Designing a nanobody against antibiotic biosynthesis monooxygenase

The target is an antibiotic biosynthesis monooxygenase from Pseudomonadota.

Target sequence: MPGNTSKSQRIYRVDRFAVPISVRAEFLDRVRQTHEVLRTQPGFLQDMLLEQAAGNEHHIVTIVEWEDAAALAPAKVNVQAMQRKMNFDPQEFLAQNGIKAEIGNYLSI

Starting nanobody, numbered sequentially rather than by an antibody scheme: QVQLQESGGGLVQAGGSLRLSCAASGSVSDNNLMTWYRQAPGKQREWVATMLTSGFLLYASSVEGRFTLSRDNAKNTVYLQMNSLKPEDTAVYYCNLFIDSRFYWGQGTQVTVSS

A model of the two together, with the target as the first chain:
């Protein structure tokens, strides 16, 4: 069972996306695949995928809670490994489809 | 509620093989995420391998090439075939299931690899 009572500080990765409706389904498939990998990683606590449906451009927010910042780099490596196996370039995908993204890491206060 | 039961652990000499099983019971859909972890005494839990809902298989670098995941859908069971075992593979192995936004854990099965 997971149990870690010794922590430095919780960190939250919050990504905000403005996603044209025409690519919403593929975008969410990619997000779900990424979050499956994140859920397996040491230090993962929980995630949440949120959507505001608004006409031709939906706003999607993804939130991942981590035990501390040390968990972030290993998780990123494994997400990138999955993306390579799937021949998927996330930066290219966002740019080609006009998806705007704002990415940030937040400390628990 | 879903319940998980690991089995197949035991004592094996270095270079040997074991197959671990994780059987799921209860209300189980096919859309689930199954992961193996391991924990040696005094160490943090280590991710070992995951079968994604898409069927893609991911392995930690320390076991890639030696361990293989497979699934028997009829039995709701996932297997971890462990070959070329090393003493550093000694740990309690835990199966984990993510379904319906909830994590379920098994009780663990001990694997001991002697030199």
């Amino acid at each position: 069972m997971p149990g870690n009572t010794s922590k430095s500080q919780r960190i939250y990765r919050v990504d905000r996306f403005a996603v044209p409706i025409s690519v919403r389904a593929e975008f969410l498939d990619r997000v779900r695949q990424t979050h499956e990998v994140l859920r397996t990683q040491p230090g993962f606590l929980q995630d949440m995928l949120l959507e505001q449906a608004a006409g031709n451009e939906h706003h999607i927010v993804t939130i991942v809670e981590w035990e501390d910042a040390a968990a972030l780099a290993p998780a990123k490596v494994n997400v990138q490994a999955m993306q390579r196996k799937m021949n998927f370039d996330p930066q290219e995908f966002l740019a080609q489809n006009g998806i705007k993204a704002e990415i940030g890491n937040y400390l628990s206060i | 509620q879903v319940q998980l039961q690991e089995s197949g652990g035991g004592l094996v000499q270095a270079g040997g093989s074991l197959r671990l099983s994780c059987a799921a019971s209860g209300s189980v859909s096919d859309n689930n995420l199954m992961t193996w972890y391991r924990q040696a005494p005094g160490k943090q839990r280590e991710w070992v391998a995951t079968m994604l809902t898409s069927g893609f298989l991911l392995y930690a670098s320390s076991v890639e090439g030696r361990f293989t995941l497979s699934r028997d859908n009829a039995k709701n069971t996932v297997y971890l075939q462990m070959n070329s075992l090393k003493p550093e593979d000694t740990a309690v192995y835990y199966c984990n299931l993510f379904i319906d936004s909830r994590f379920y854990w098994g009780q663990g099965t001990q694997v001991t690899v002697s030199s």

All structures and effects on binding described here are computed, not measured.

Problem: Predict the direction in which affinity shifts when the nanobody takes three CDR2 edits: Leu52 to Arg, Phe56 to Tyr and Leu58 to Phe.

Solution: Downward; predicted affinity drops, so the starting nanobody remains the working design. Its Leu52 rests against the target's Glu36 and Val37, Phe56 against target Met86, and Leu58 against target Val37 and Met82. The variant cannot be placed reliably. Added charge and bulk may suit this largely nonpolar patch poorly, but no single edit can be blamed.

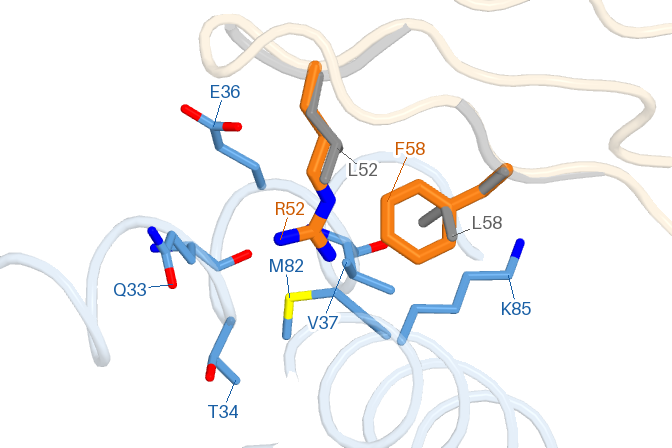
Leu52 to Arg and Leu58 to Phe, overlaid on the earlier pose near target Glu36, Val37 and Met82, with old side chains gray, new ones orange and target residues blue. Each close-up shows one of several predicted models, with close polar atoms joined by dashes; the discussion ignores those that don't recur across predictions.

Problem: True or false: with Met34 to Pro in CDR1 and Phe98 to Tyr in CDR3, the nanobody is predicted to bind less tightly than the working design.

Solution: False; it is predicted to bind far more tightly, and both edits are kept. Position 34 has no lasting target contact before or after, and both rings at 98 lie against target Arg39. Proline might stiffen CDR1, and tyrosine adds a hydroxyl, but the contacts neither explain the gain nor assign it to either edit.

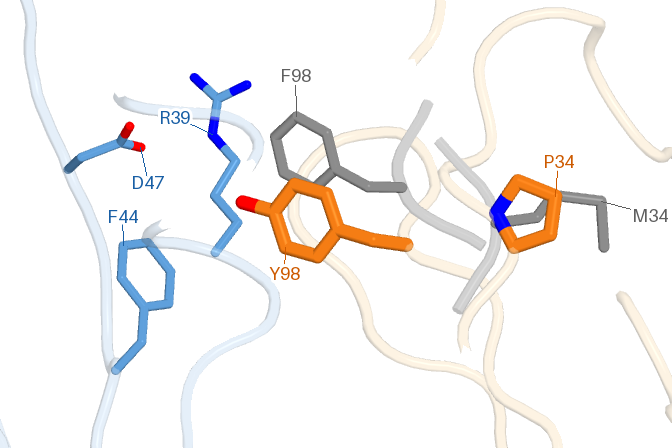
Phe98 to Tyr and Met34 to Pro, with target Arg39, Phe44 and Asp47.

Problem: Is there any binding benefit from Tyr98 to His?

Solution: None. It is a predicted liability, and Tyr98 stays. Histidine still meets target Arg39, though its smaller, more polar ring may cover the long arginine side chain less well.

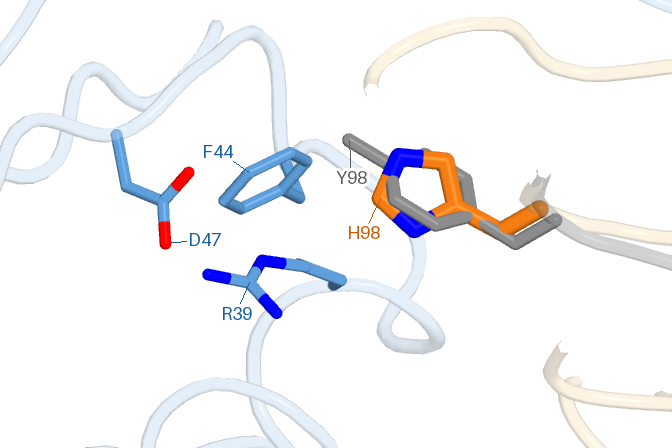
Tyr98 to His, with target Arg39, Phe44 and Asp47.

Problem: By your best estimate, does Tyr98 to Asn strengthen, weaken or preserve binding?

Solution: It greatly weakens predicted binding and is dropped. Where tyrosine lies against target Arg39, the short asparagine only grazes it, and a new contact between binder Leu52 and target Val37 does not compensate. The decline from tyrosine through histidine to asparagine suggests that this site rewards a broad aromatic face.

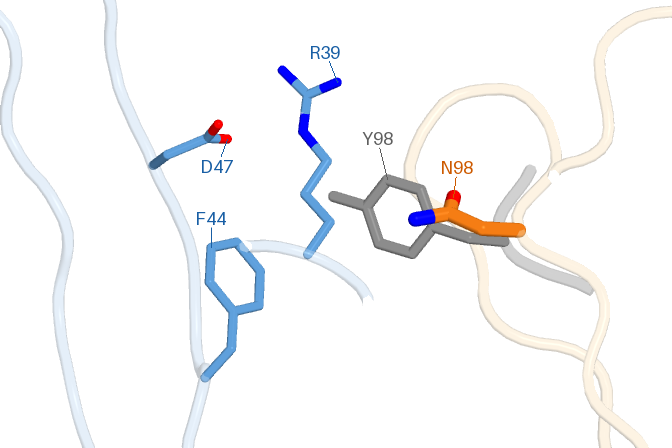
Tyr98 to Asn, with target Arg39, Phe44 and Asp47.

Problem: Would a design with Phe103 to Lys, in CDR3, bind less well than the working design?

Solution: No, it is expected to bind better, and it becomes the working design. Phenylalanine leans on target Arg39 and Phe44, whereas lysine hydrogen-bonds to the Arg39 backbone. Binder Tyr98 now reaches target Phe44, and binder Leu52 gains contact with target Val37. The edit plausibly adds a polar anchor while a neighbor takes over some of the packing.

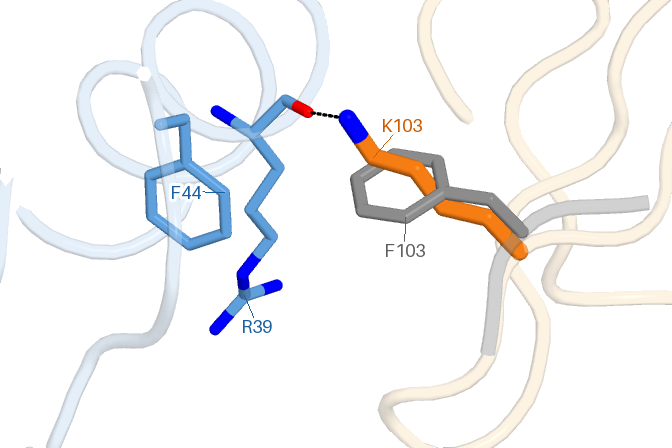
Phe103 to Lys, with target Arg39 and Phe44.

Problem: How do Leu33 to Ile in CDR1 and Leu58 to Glu in CDR2 look for binding?

Solution: Poor; modelled binding deteriorates sharply, and neither edit is kept. Leu33 fits against target Glu36, Arg39 and Thr40, and Leu58 against target Val37 and Met82. The variant has no dependable pose. A carboxylate beside valine and methionine could be costly, though isoleucine's different branching may also matter.

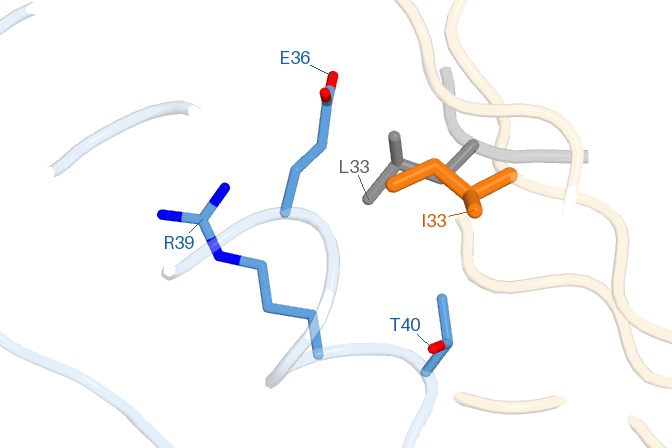
Leu33 to Ile, with target Glu36, Arg39 and Thr40.

Problem: Predict the direction in which Asn31 to Lys, in CDR1, shifts affinity.

Solution: Neither direction; predicted affinity is about the same, and Asn31 stays. Neither side chain holds a contact with the target, so the new charge probably has little to act on.

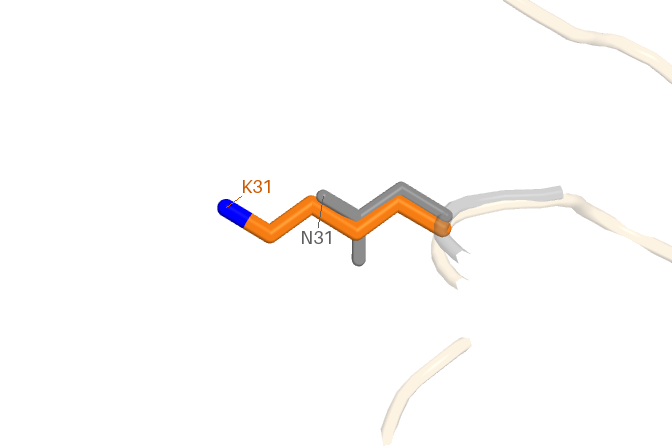
Asn31 to Lys, with no target residue near enough to draw.

Problem: True or false: a design with Leu33 to Thr, Thr35 to Ser and Leu58 to Ser is predicted to bind less tightly than the working design.

Solution: True, its computed binding is far weaker, and it is set aside. The two leucines cover target residues that include Val37, Thr40 and Met82, while Thr35 in CDR1 only brushes target Thr40. No trustworthy pose emerges. All three edits shrink side chains, so lost nonpolar surface is a reasonable guess at the cause.

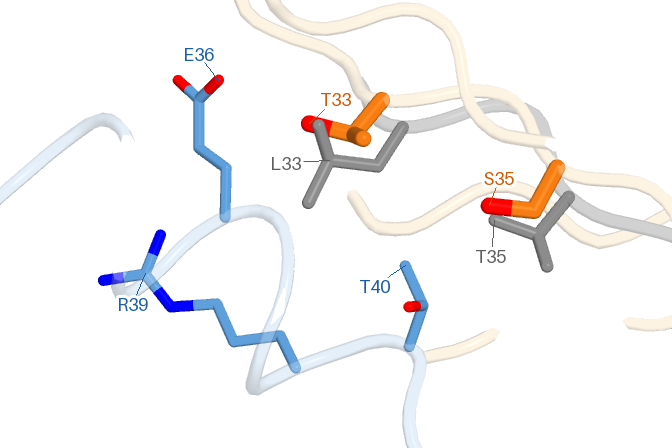
Leu33 to Thr and Thr35 to Ser, with target Glu36, Arg39 and Thr40.

Problem: Is there any binding benefit from Leu33 to Asn with Lys103 to Asn?

Solution: None. The pair is a severe predicted liability and is discarded. It replaces both the leucine lying against target Glu36, Arg39 and Thr40 and the lysine bonded to the Arg39 backbone. Asparagine may be too polar for one role or too short for the other, but the variant's placement is too uncertain to tell.

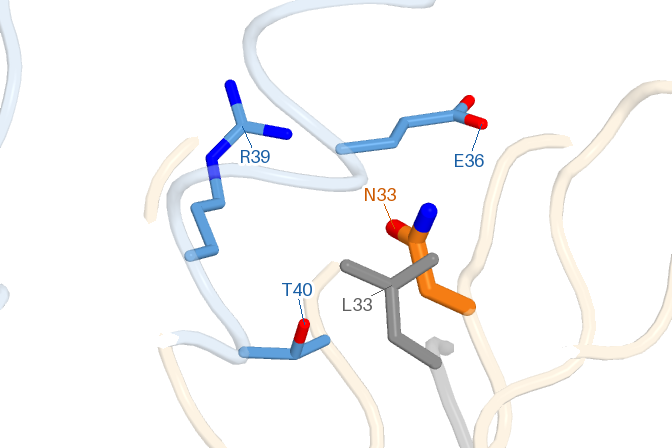
Leu33 to Asn, with target Glu36, Arg39 and Thr40.

Problem: What is your best estimate: does Ser101 to Lys, in CDR3, strengthen, weaken or preserve binding?

Solution: It preserves binding, by this prediction, and Ser101 stays. Serine has no stable target contact, while lysine forms a salt bridge with target Asp47 and a hydrogen bond to its backbone. The cost of desolvating and ordering a flexible side chain may cancel what these bonds offer.

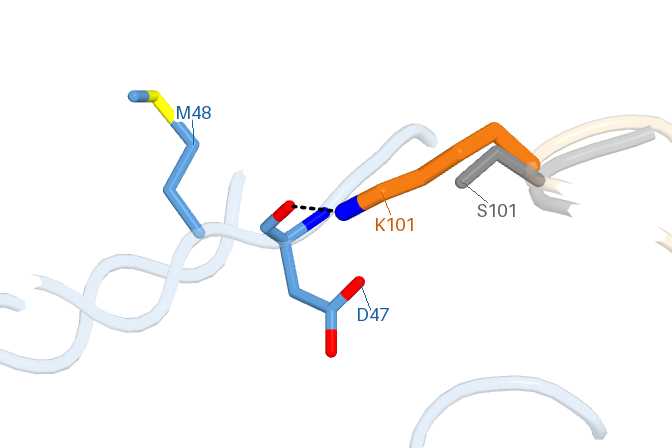
Ser101 to Lys, with target Asp47 and Met48.

Problem: Would a design with Asn32 to Asp, Phe56 to Leu and Ile99 to Arg, one edit in each CDR, bind less well than the working design?

Solution: No, it is predicted to bind better, and all three edits are carried forward. Positions 32 and 99 make no persistent target contact in either form. Leu56, like phenylalanine, sits against target Lys85 and Met86. Binder Leu58 gains target Lys85, while binder Leu33 and Leu52 lose target Arg39 and Met82, respectively. A smaller residue at 56 may let CDR2 settle against the helix, though the other edits could contribute.

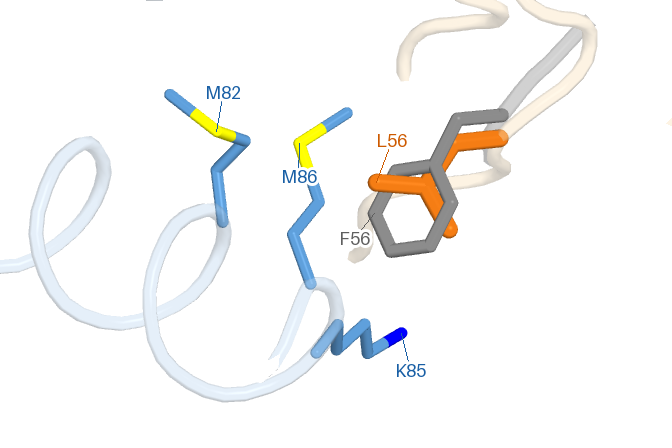
Phe56 to Leu, with target Met82, Lys85 and Met86.

Problem: How do Thr53 to Tyr, Leu56 to Tyr and Tyr98 to Glu look for binding?

Solution: Very poor; predicted binding falls steeply, and the working design stands. Thr53 in CDR2 hydrogen-bonds to target Glu36 through both backbone and side chain, Leu56 touches target Lys85 and Met86, and Tyr98 covers target Arg39. With all three sites altered and no credible pose, the loss cannot be apportioned.

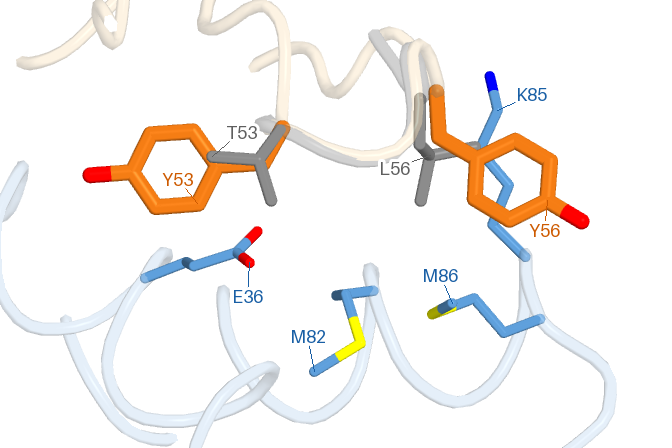
Thr53 to Tyr and Leu56 to Tyr, with target Glu36, Met82, Lys85 and Met86.

Problem: Predict the direction in which Ser54 to Asn and Leu56 to Trp, both in CDR2, shift affinity.

Solution: Downward; affinity is expected to drop, and neither is kept. Position 54 trades a glancing contact with target Met86 for one with target Gln33. Tryptophan still meets target Lys85 and Met86, but the salt bridge from binder framework Glu64 to target Lys85 disappears. The large ring may disturb that lysine, although its effect is not isolated.

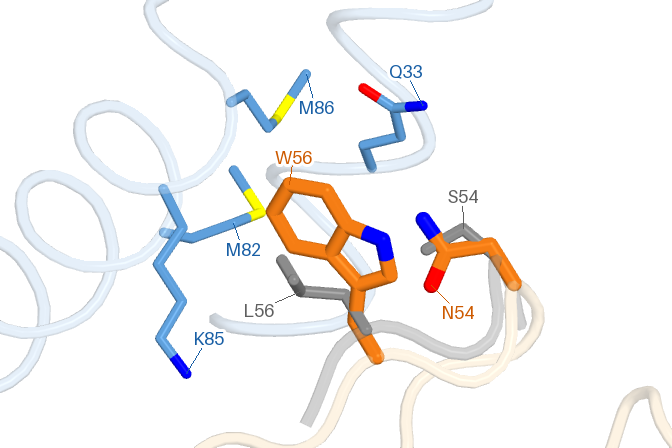
Leu56 to Trp and Ser54 to Asn, with target Gln33, Met82, Lys85 and Met86.

Problem: True or false: a design with Leu33 to Asn, Thr53 to Gln and Leu58 to Trp is predicted to bind less tightly than the working design.

Solution: True; modelled binding is far weaker, and the design is dropped. Asn33 gains hydrogen bonds to target Glu36 and Arg39 but leaves target Thr40. Gln53 holds target Glu36 by its backbone alone, and Trp58 keeps target Val37 and Met82 but loses Ala81 and Lys85. The pose shifts: binder Tyr98 bonds to target Asp47, while binder framework Tyr37 and Trp47 lose target Thr40 and Pro42, respectively. The new bonds apparently cannot replace the original fit.

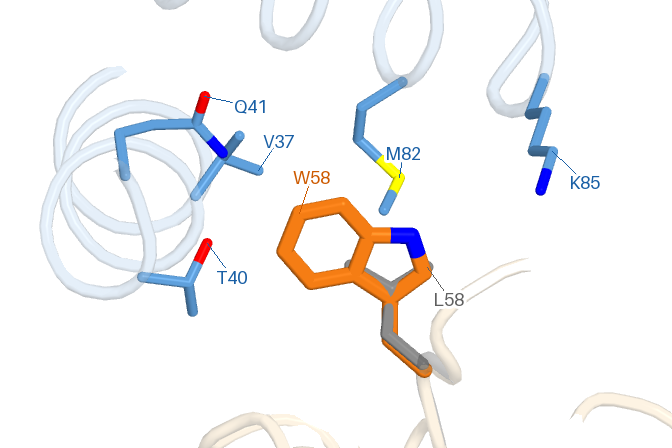
Leu58 to Trp, with the earlier binder overlaid on the new pose near target Val37, Thr40, Met82 and Lys85.

Problem: Is there any binding benefit from Thr50 to Tyr, in CDR2?

Solution: None. It is a large predicted liability, and Thr50 stays. Tyrosine keeps threonine's contact with target Thr40 and adds target Val37, but binder Leu33, Tyr37 and Trp47 all lose their packing against Thr40. New contacts with target Arg39, Gln41 and Pro42 do not make up for it. The ring seems to crowd its neighbors away from the target threonine.

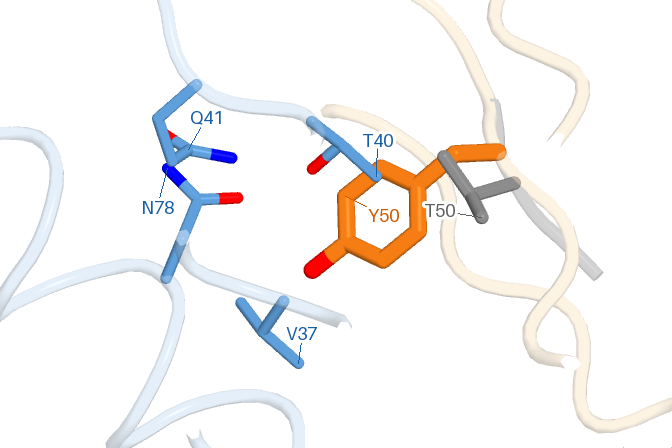
Thr50 to Tyr, with target Val37, Thr40, Gln41 and Asn78.

Problem: By your best estimate, does Lys103 to His strengthen, weaken or preserve binding?

Solution: It preserves computed binding, and the working design keeps Lys103. Histidine also hydrogen-bonds to the backbone of target Arg39, which suggests that this bond matters more than a full positive charge.

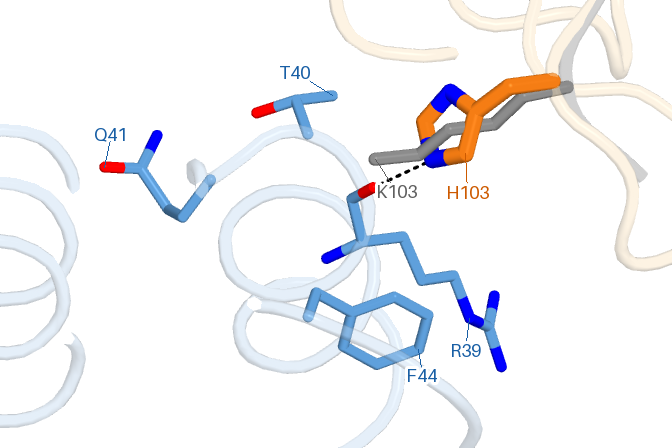
Lys103 to His, with target Arg39, Thr40, Gln41 and Phe44.

Problem: Would a design with Asp32 to Asn, Leu56 to Phe and Lys103 to His bind less well than the working design?

Solution: Yes, it is predicted to bind less well and is not adopted. Position 32 still has no lasting contact, and His103 keeps the bond to target Arg39. Phe56 touches target Met86, but both it and binder Leu58 lose target Lys85. Since His103 alone is neutral, suspicion falls on position 56, without clearing 32.

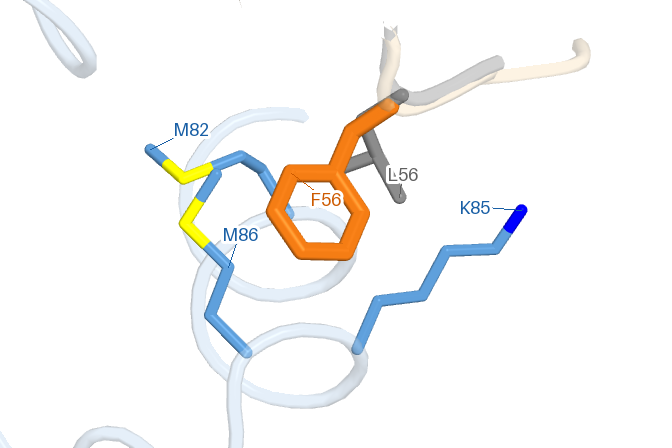
Leu56 to Phe, with target Met82, Lys85 and Met86.

Problem: How does Leu56 to Tyr alone look for binding?

Solution: Poor; predicted binding deteriorates, and Leu56 stays. Tyrosine retains target Met86, but binder positions 56 and 58 again lose target Lys85. This single edit supports the inference that leucine fits this helix better than an aromatic ring does.

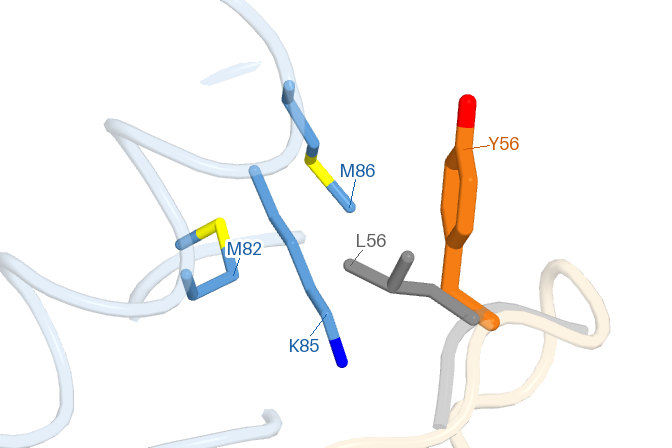
Leu56 to Tyr, with target Met82, Lys85 and Met86.

Problem: Predict the direction in which Thr35 to Tyr and Thr53 to Ile shift affinity.

Solution: Downward; predicted affinity drops greatly, and neither is kept. Ile53 retains its backbone bond and packing with target Glu36 but lacks the hydroxyl for the side-chain bond. Tyr35 presses on target Thr40, which threonine only skims. Binder Leu33 loses target Glu36 and Thr40, and binder Lys103 loses target Arg39, although binder Tyr98 gains target Gln46 and Asp47. Crowding, the missing hydroxyl or both may be responsible.

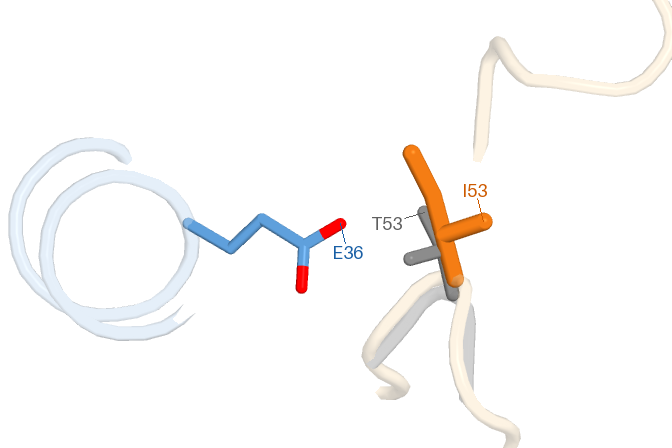
Thr53 to Ile, with target Glu36.

The best design overall carries Asn32 to Asp, Met34 to Pro, Phe56 to Leu, Phe98 to Tyr, Ile99 to Arg and Phe103 to Lys. It is predicted to bind far better than the start, with a confidently modelled interface.

Final sequence: QVQLQESGGGLVQAGGSLRLSCAASGSVSDNDLPTWYRQAPGKQREWVATMLTSGLLLYASSVEGRFTLSRDNAKNTVYLQMNSLKPEDTAVYYCNLYRDSRKYWGQGTQVTVSS

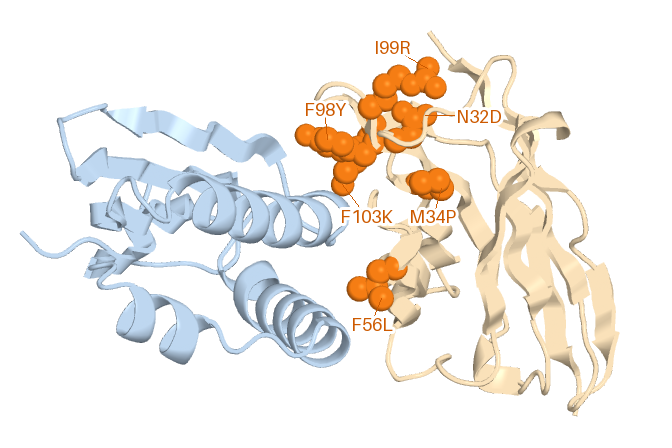
The final complex, with the target pale blue, the binder pale orange and side chains that differ from the start as orange spheres.

The predictions favor a binder that closely surrounds target Thr40 with Leu33, Tyr37, Trp47 and a small Thr50, while binder Thr53 hydrogen-bonds to target Glu36. Along the target helices bearing Val37, Met82, Lys85 and Met86, they favor leucines at binder positions 52, 56 and 58, though only 56 is tested alone. Binder Glu64 and the backbone of Leu57 also hold target Lys85. At target Arg39, they favor a broad aromatic ring at binder position 98 and a hydrogen-bond donor, lysine or histidine, at 103. Binder Asp32, Pro34 and Arg99 accompany gains without steady contacts, so their roles remain open.

The predictions disfavor tyrosine at binder position 50, aromatic rings at 56 and smaller polar residues at 98, as well as every tested combination that replaces Leu33, Thr53 or Leu58. Extra bonds to target Asp47 come with no predicted gain, so preserving the fit around target Thr40 appears to matter more than adding contacts.